# Designing a minibinder for a YlxP-like protein

The target is a YlxP-like protein from Clostridiaceae.

Target sequence: MVIAFGVFHLKLHEAHSLKEKRSVTQSLIHRIRNKFNASCSEVGLNDVIGDIEIGVCVVNSSKVVAEKQAAQIGEFIYNHAQAELIEERVELIYV

Starting binder sequence: MSDEELFERFIRFLVDSEEALEDFIKQAKEVGSSRVLWKILGFLSEAQDELSEDDPRYKRLQKSMKEIRELAEELEKEESQ

Computed backbone of the complex, before any changes:
């Protein structure tokens, strides 16, 4: 049994208020949760207008499947987040 | 990052977000393994022991941990038949 846990740091260059930043962040979280059936939430930098830090978790019996889902989530964020992905870390937790 | 630091950050991710924990439980149920649920329950219990009873997360964890235990017991019952 494997848990893929990812943390993603994004720069949001165009937001001018926390309201705009939070709107972008919540939209991204909702899309990830629905598209990938993944756990997702903001995990840091919550009150920083220009930065988004989100955590993502997927659970699978297969390491290969968990890694593939994590990579697909990373690719989705890179292509669709409406913010610049500047750092990502995905780690495996064996259970 | 050490394995211990990674695991602590993951547990904090679950403790700090009711939605994230709910989604994790859903995924664990879909996988159908009571082993994952029992293991995470143990770590959540340890995390709860470090919280004040006045911490908003304390009662939230208590509710989620009850759900996890019940689900794990249901899955074990099915596995033993």
């Amino acid at each position: 049994m494997v848990i893929a846990f990812g943390v993603f740091h994004l720069k949001l260059h165009e937001a001018h208020s926390l309201k705009e930043k939070r709107s972008v962040t919540q939209s991204l979280i909702h899309r990830i949760r629905n598209k990938f059936n993944a756990s997702c939430s903001e995990v840091g930098l919550n009150d920083v207008i220009g930065d988004i830090e989100i955590g993502v978790c997927v659970v699978n019996s297969s390491k290969v499947v968990a890694e593939k889902q994590a990579a697909q989530i990373g690719e989705f964020i890179y292509n669709h987040a409406q913010a610049e992905l500047i750092e990502e870390r995905v780690e495996l937790i064996y259970v | 990052m050490s394995d211990e630091e990674l695991f602590e950050r993951f547990i904090r991710f679950l403790v700090d977000s009711e939605e994230a924990l709910e989604d994790f439980i859903k995924q664990a149920k879909e996988v159908g393994s009571s082993r994952v649920l029992w293991k995470i329950l143990g770590f959540l219990s340890e995390a709860q022991d470090e919280l004040s009873e006045d911490d908003p997360r304390y009662k939230r964890l208590q509710k989620s941990m009850k759900e996890i235990r019940e689900l794990a017991e249901e899955l074990e019952k099915e596995e033993s038949q």

All structures and outcomes here are computed predictions, and none has been verified by measurement.

## Binder helix 2 and the site around binder F13

Binder Q27 hydrogen-bonds to target S39 and the backbone of C57 and V59, while binder K39 rests on target V95. Is Q27->R + K39->F predicted to disrupt association with the target?

Yes, severely, and the starting design remains the baseline. The variant has no reliable bound arrangement. Arginine may be unable to reproduce the glutamine amide's hydrogen bonds, although either mutation could be responsible.

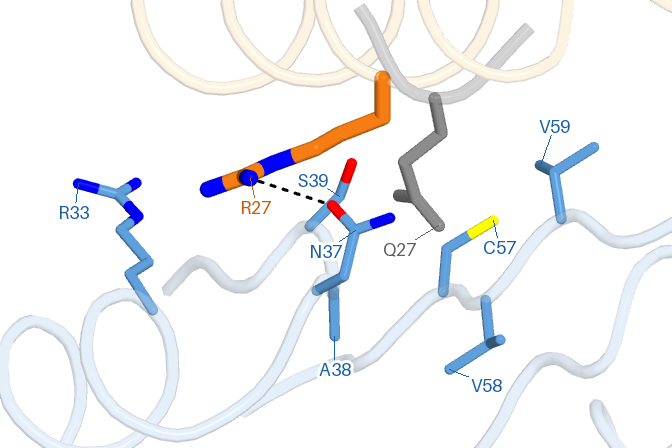
Q27->R near target S39, C57, V58 and V59, with the old side chain gray, the new one orange and target residues blue. Throughout, dashed lines are the polar contacts of just the one model drawn; a bond that most other predictions lack is treated as absent in the text.

Binder E19 and D23 both form salt bridges with target R33. Suppose E19->D + D23->Y is introduced: what happens to binding?

It is predicted to weaken greatly. D19 keeps its salt bridge, but Y23 only lies against target R33, A38 and S39, and binder E30 loses its hydrogen bond to target N37. Replacing the charge at position 23 with a bulky ring is the likelier cause.

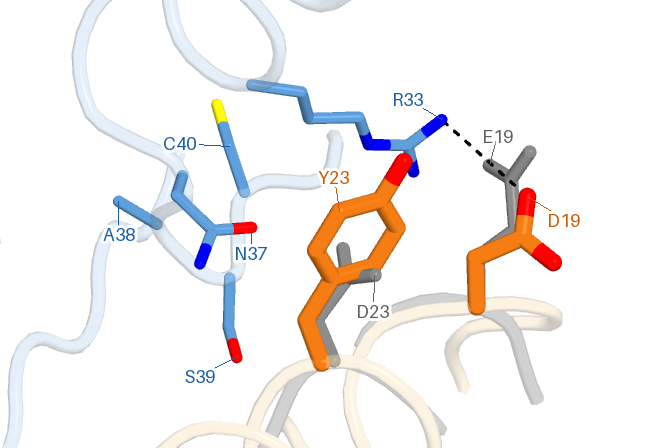
E19->D and D23->Y beside target R33, A38 and S39.

Binder F13 lies across target F5, S39, C40, V43, G55 and C57, and binder Q27 bonds to the target's strands. Does F13->N + Q27->K make a better binder?

No, a far worse one is predicted. The binder shifts, with N13 hydrogen-bonding to the backbone of target V43 and K27 to that of target A38. Binder F10 leaves target I3 and I93. The new bonds apparently cannot replace the ring's packing and the glutamine's network.

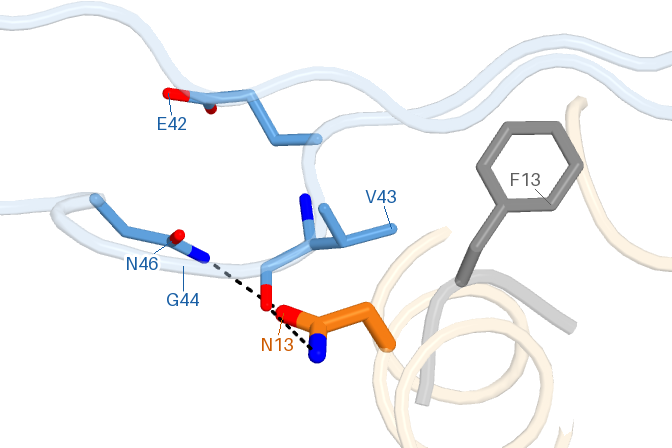
F13->N near target E42 and V43, with the old binder laid onto the new pose.

Binder A20 makes a backbone hydrogen bond to target S39, which the ring of binder F13 also touches. Where does F13->N + A20->V stand relative to the baseline in predicted binding?

Far behind it, with no dependable placement on the target. Asparagine probably covers the nonpolar site poorly, and a branched valine may crowd the close approach to target S39, but these effects cannot be separated.

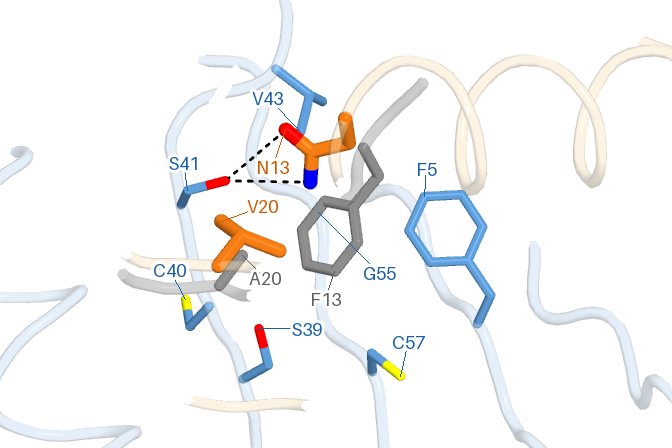
F13->N and A20->V with target F5, S39, V43 and C57.

Binder L6 touches target E91 and I93, and binder D23 pairs with target R33. Is L6->I + D23->V favourable or unfavourable for binding?

Unfavourable, by prediction. I6 keeps the same partners, whereas V23 touches target S39 but makes no salt bridge. Binder Q27 trades its backbone partner at target V59 for N37, and binder E30 loses its bond to N37. This suggests that the aspartate helps hold helix 2 in position.

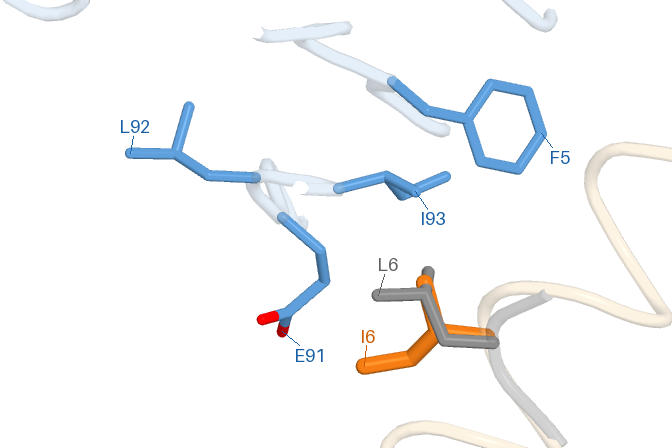
L6->I beside target E91 and I93.

Binder F13 covers a largely nonpolar patch, while binder D23 offsets the charge of target R33. Does F13->R + D23->L disrupt association?

Yes, the modelled association is badly disrupted, and no trustworthy complex emerges. Both mutations plausibly mismatch their surroundings: arginine brings charge to a site that would strip away its water, and leucine offers target R33 no countercharge.

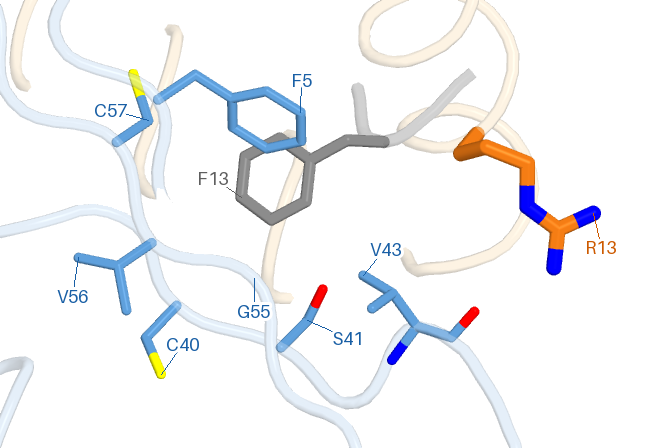
F13->R near target F5, V43 and C57, with the variant laid onto the earlier design's pose.

The backbone of binder A20 bonds to target S39, and binder K39 contacts target V95. What happens to binding if A20->T + K39->V is introduced?

It is expected to weaken sharply. V39 still meets target V95, while T20 bonds to target R33 and the backbone of C40. Binder D3 gains a salt bridge to target R89, but binder L6 and F7 leave target I93, and binder F10 leaves target C57. A larger residue at position 20 may push helix 1 out of its nonpolar seat.

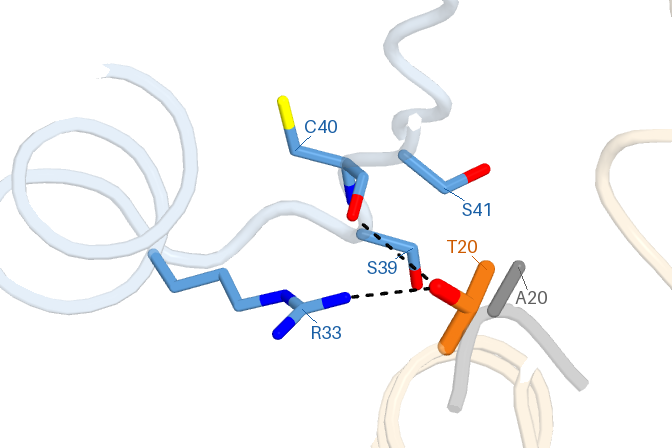
A20->T among target R33, S39, C40 and S41.

Binder E19 pairs with target R33, and binder Q27 reaches the backbone of target C57 and V59. Does E19->Q + Q27->S make this a better binder?

No, it is predicted to be a worse one. Q19 hydrogen-bonds to target R33 and the backbone of C40, but S27 merely touches target V59. Serine is polar, yet probably too short to make the glutamine's bonds.

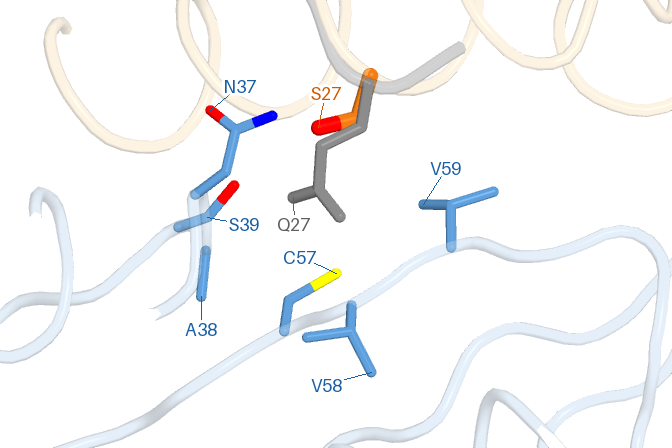
Q27->S facing target S39, C57 and V59.

Binder F13 spans several target strands, binder A28 has no lasting contact, and binder V31 touches target M1 and V59. Where does F13->V + A28->I + V31->I stand against the baseline?

Far behind in predicted binding. I28 reaches target V59 and I31 adds target N60, but V13 retains only target F5 and V43. Binder D3 also comes near the like-charged target E91. Extra packing on helix 2 seems unable to compensate for the missing ring.

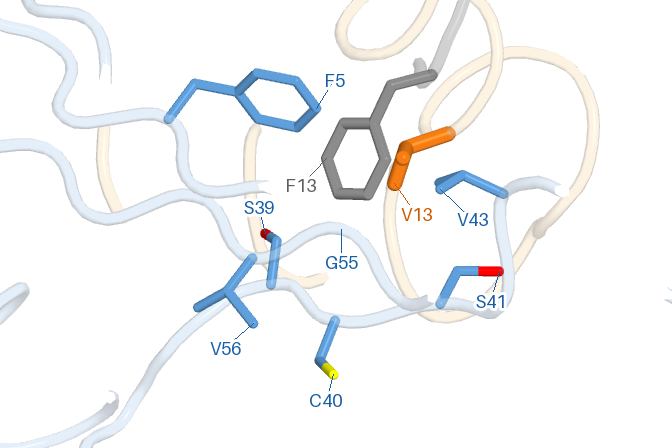
F13->V with target F5, S39, V43 and G55.

## The target's C-terminal strand and the adjoining sheet

Binder L6 lies against target E91 and I93, and binder F7 also rests on I93. Is L6->K + F7->Y favourable or unfavourable for binding?

Favourable, according to the prediction, and both mutations enter the baseline. K6 preserves the packing and adds a salt bridge to target E91. Y7 stays on target I93 and hydrogen-bonds to the backbone of Y94. The likely advantage is adding polar partners while keeping nonpolar contact, though each mutation's share is unknown.

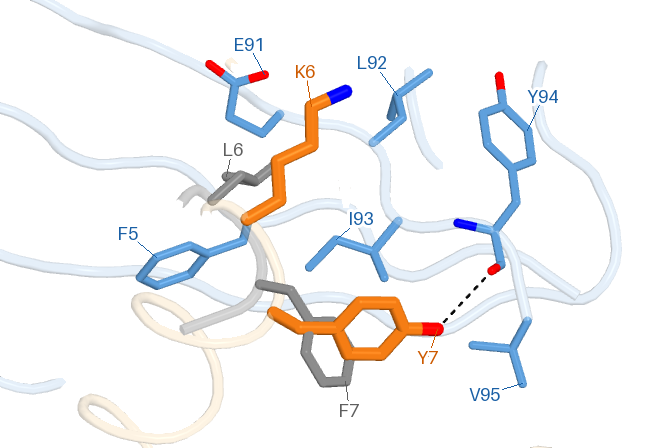
L6->K and F7->Y along target E91, I93 and Y94.

Binder K6 now pairs with target E91, binder Y7 with the backbone of target Y94, and binder D23 with target R33. Does K6->I + Y7->W + D23->T disrupt association?

Yes, a large disruption is predicted. Those polar links all disappear, although W7 contacts target I93 and V95. Binder Q27 also loses its bonds to target S39 and V59. The disturbance resembles that in the D23->V variant, which casts suspicion on position 23 without isolating it.

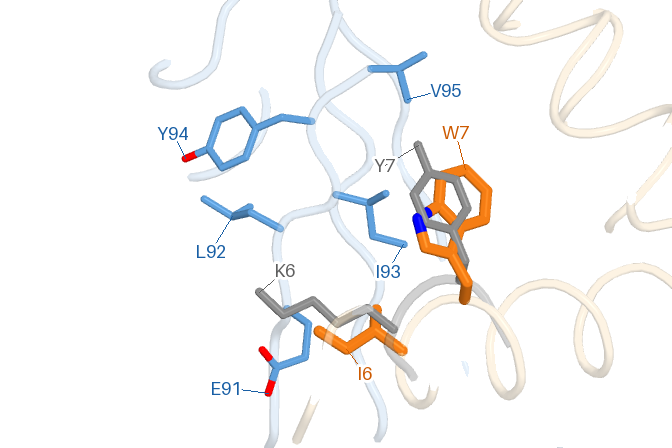
K6->I and Y7->W beside target E91, I93, Y94 and V95.

Binder F13 sits among target F5, V43 and C57, and binder E19 pairs with target R33. Suppose F13->R + E19->Q is introduced: how does binding respond?

It is predicted to become much weaker, and no convincing bound position is found. An earlier variant containing E19->Q still docks, whereas neither containing F13->R docks reliably, so arginine is the likelier problem.

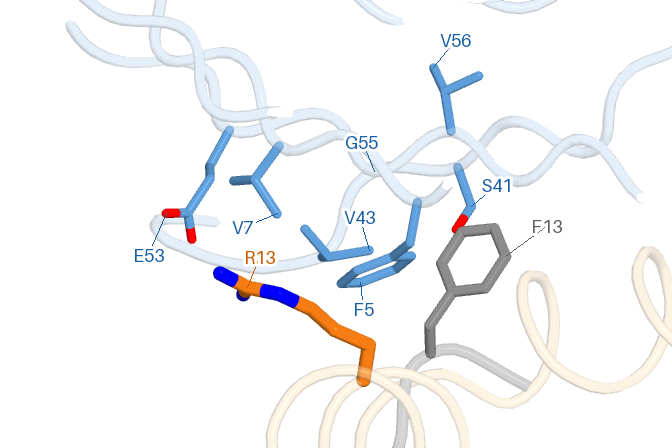
F13->R near target F5, V43, E53 and G55.

Binder F10 contacts target I3, F5, C57 and I93, while binder K26 only grazes target N37. Does F10->V + K26->P yield a better binder?

No, a much worse one in the prediction. V10 falls short of target C57, P26 makes no persistent contact, and binder E30 loses its bond to target N37. Valine may underfill its site, and proline, lacking a backbone amide hydrogen, may distort helix 2.

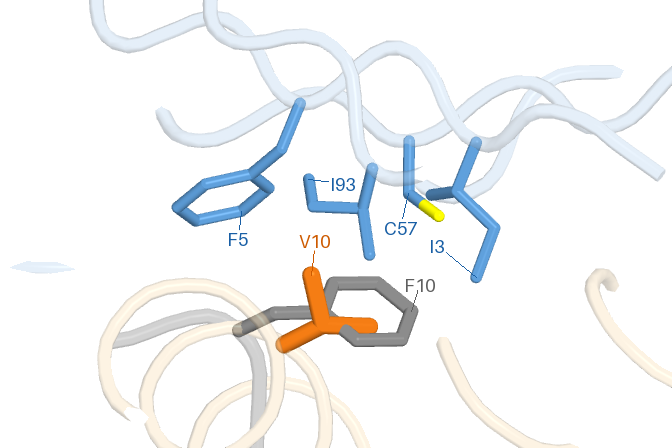
F10->V among target I3, F5, C57 and I93.

Binder Y7 bonds to the backbone of target Y94. Binder F24 leans on target V59 and bonds through its own backbone to target S39. Where does Y7->F + F24->H stand relative to the baseline?

Far behind in computed binding, without a well-defined complex. Phenylalanine at position 7 gives up the hydroxyl but is tolerated in the starting design. The stronger suspect is therefore histidine, whose polar ring may fit poorly beside target V59.

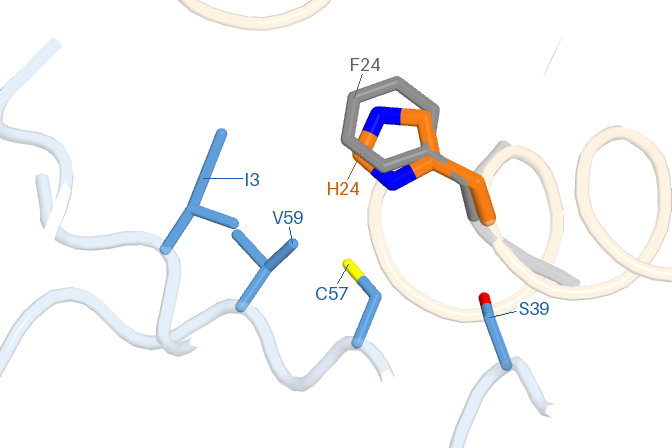
F24->H with target I3, S39, C57 and V59.

## Target R33 and the nonpolar surface around target I3

Binder E19 forms a salt bridge with target R33, and binder V36, on helix 3, touches target M1, I3 and V95. Is E19->Q + V36->L favourable or unfavourable for binding?

It is predicted to be favourable, and both mutations are carried forward. Q19 stays against target R33 without the salt bridge, and L36 keeps the same neighbours. These contacts do not explain the gain. Leucine may fill the space better or stabilise the helix, and position 19 evidently can do without a charge.

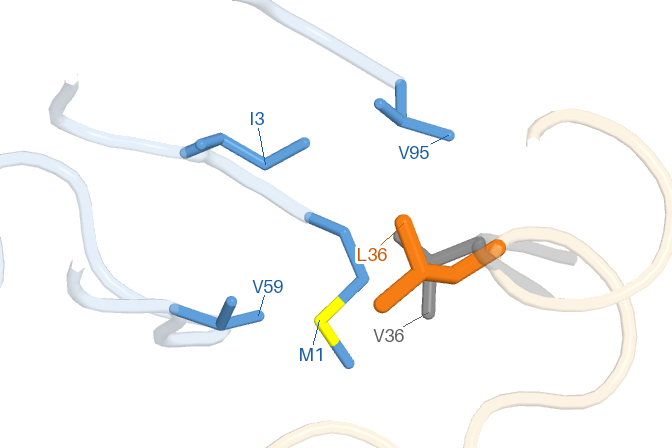
V36->L near target M1, I3 and V95.

Binder F13 covers the target's sheet, binder Q19 touches target R33, and binder S33, in a loop, touches target M1. Does F13->L + Q19->F + S33->N disrupt association?

Yes, predicted association suffers greatly. F19 and N33 keep their partners. L13 contacts target F5, V43, G55 and V56 but misses S39, C40, S41 and C57. Hydrophobicity alone seems insufficient here, and the ring's broad, flat shape probably matters.

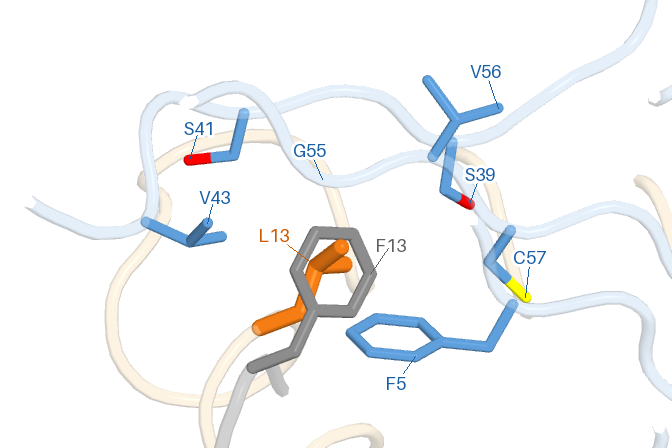
F13->L among target F5, V43, G55 and V56.

Binder Y7 meets target I93 and Y94, binder F10 contacts target I3, F5, C57 and I93, and binder E30 bonds to target N37. Does Y7->W + F10->L + E30->Q make a better binder?

Yes, it is predicted to, and all three join the baseline. W7 gives up the backbone hydrogen bond but spreads over target I3, I93 and V95, while L10 and Q30 retain their partners. Binder K6 gains a bond to the backbone of target L92, and binder F24 reaches target I3 and C57, though binder L36 leaves I3. Leucine may make room for the neighbouring rings, but the credit belongs to the combination.

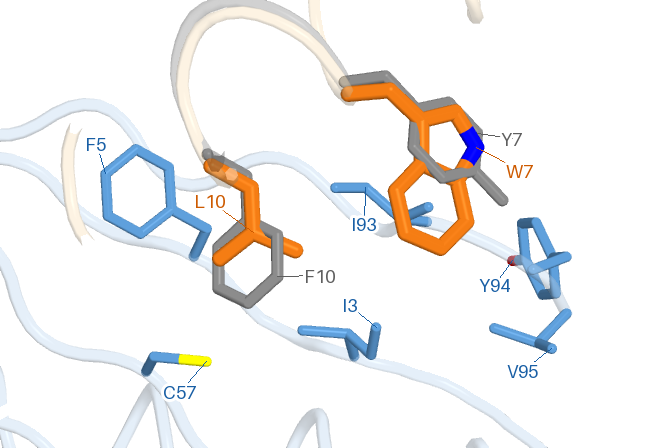
Y7->W and F10->L against target I3, F5, C57, I93 and V95.

Binder L10 occupies the patch formed by target I3, F5, C57 and I93, and binder Q19 touches target R33. Where does L10->K + Q19->M stand against the baseline?

Its predicted binding is far behind. M19 still touches target R33. K10 keeps only target F5 from the patch and forms a salt bridge with E91, while binder K6 loses its links to target E91 and L92. The new lysine seems to abandon the core and take its neighbour's partner.

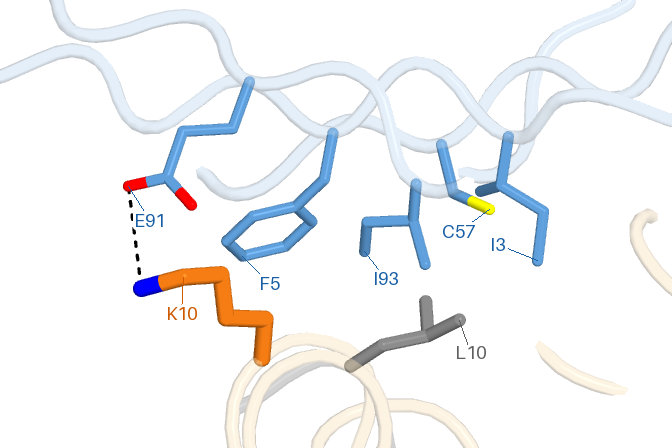
L10->K with target I3, F5, E91 and I93.

Binder F24 lies against target I3, C57 and V59, and binder Q30 hydrogen-bonds to target N37. Is F24->S + Q30->I favourable or unfavourable for binding?

The prediction is unfavourable. S24 keeps the backbone bond to target S39 and adds a side-chain bond, but the ring's packing is gone, and I30 makes no lasting contact. Binder Q19 gains bonds to target R33 and the backbone of C40, which apparently do not cover the losses.

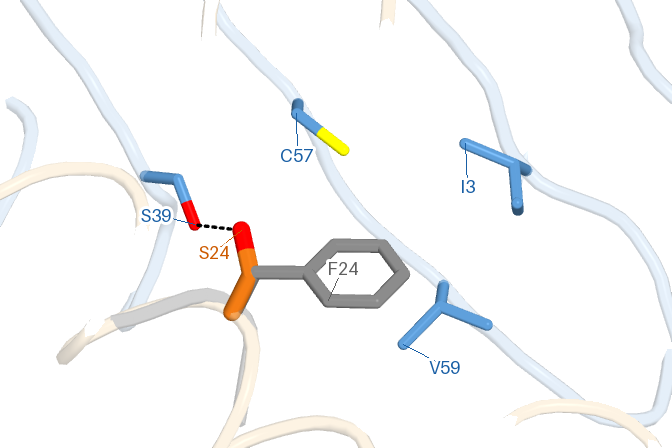
F24->S beside target I3, S39, C57 and V59.

## The whole interface

The best design carries L6->K + F7->W + F10->L + E19->Q + E30->Q + V36->L. It is predicted to bind far better than the starting design, and its interface is modelled with confidence.

Final binder sequence: MSDEEKWERLIRFLVDSEQALEDFIKQAKQVGSSRLLWKILGFLSEAQDELSEDDPRYKRLQKSMKEIRELAEELEKEESQ

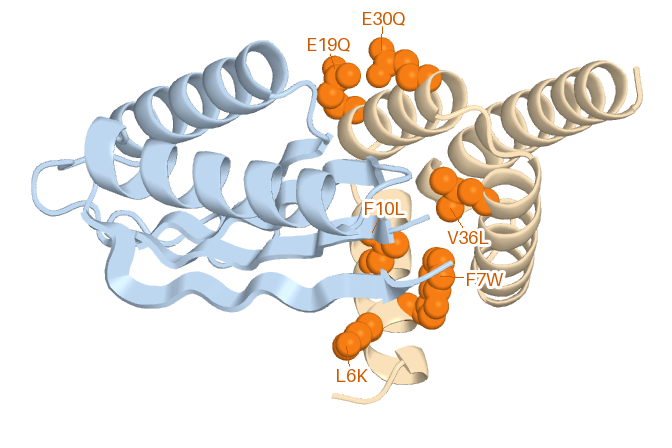
The final complex, with the target pale blue, the binder pale orange and side chains that differ from the start as orange spheres.

The predictions favour a binder that covers the target's nonpolar sheet, although each preference is inferred from mutations made in combination. The core is phenylalanine at binder positions 13 and 24, with leucine or phenylalanine at 10. Around it, the best design places tryptophan at 7 over target I3, I93 and V95, and leucine at 36 against target V95.

They also favour polar side chains of suitable reach: binder Q27 for the backbone of the target's strand, binder D23 for target R33, binder K6 for target E91, and glutamine or glutamate at 30 for target N37. Binder position 19 can be neutral, while position 20 appears best left as alanine.

The predictions argue against smaller or charged residues at binder position 13, lysine or valine at 10, polar residues at 24, replacing D23 or Q27, and proline within helix 2. New hydrogen bonds and salt bridges appear worthwhile only when the nonpolar core stays seated.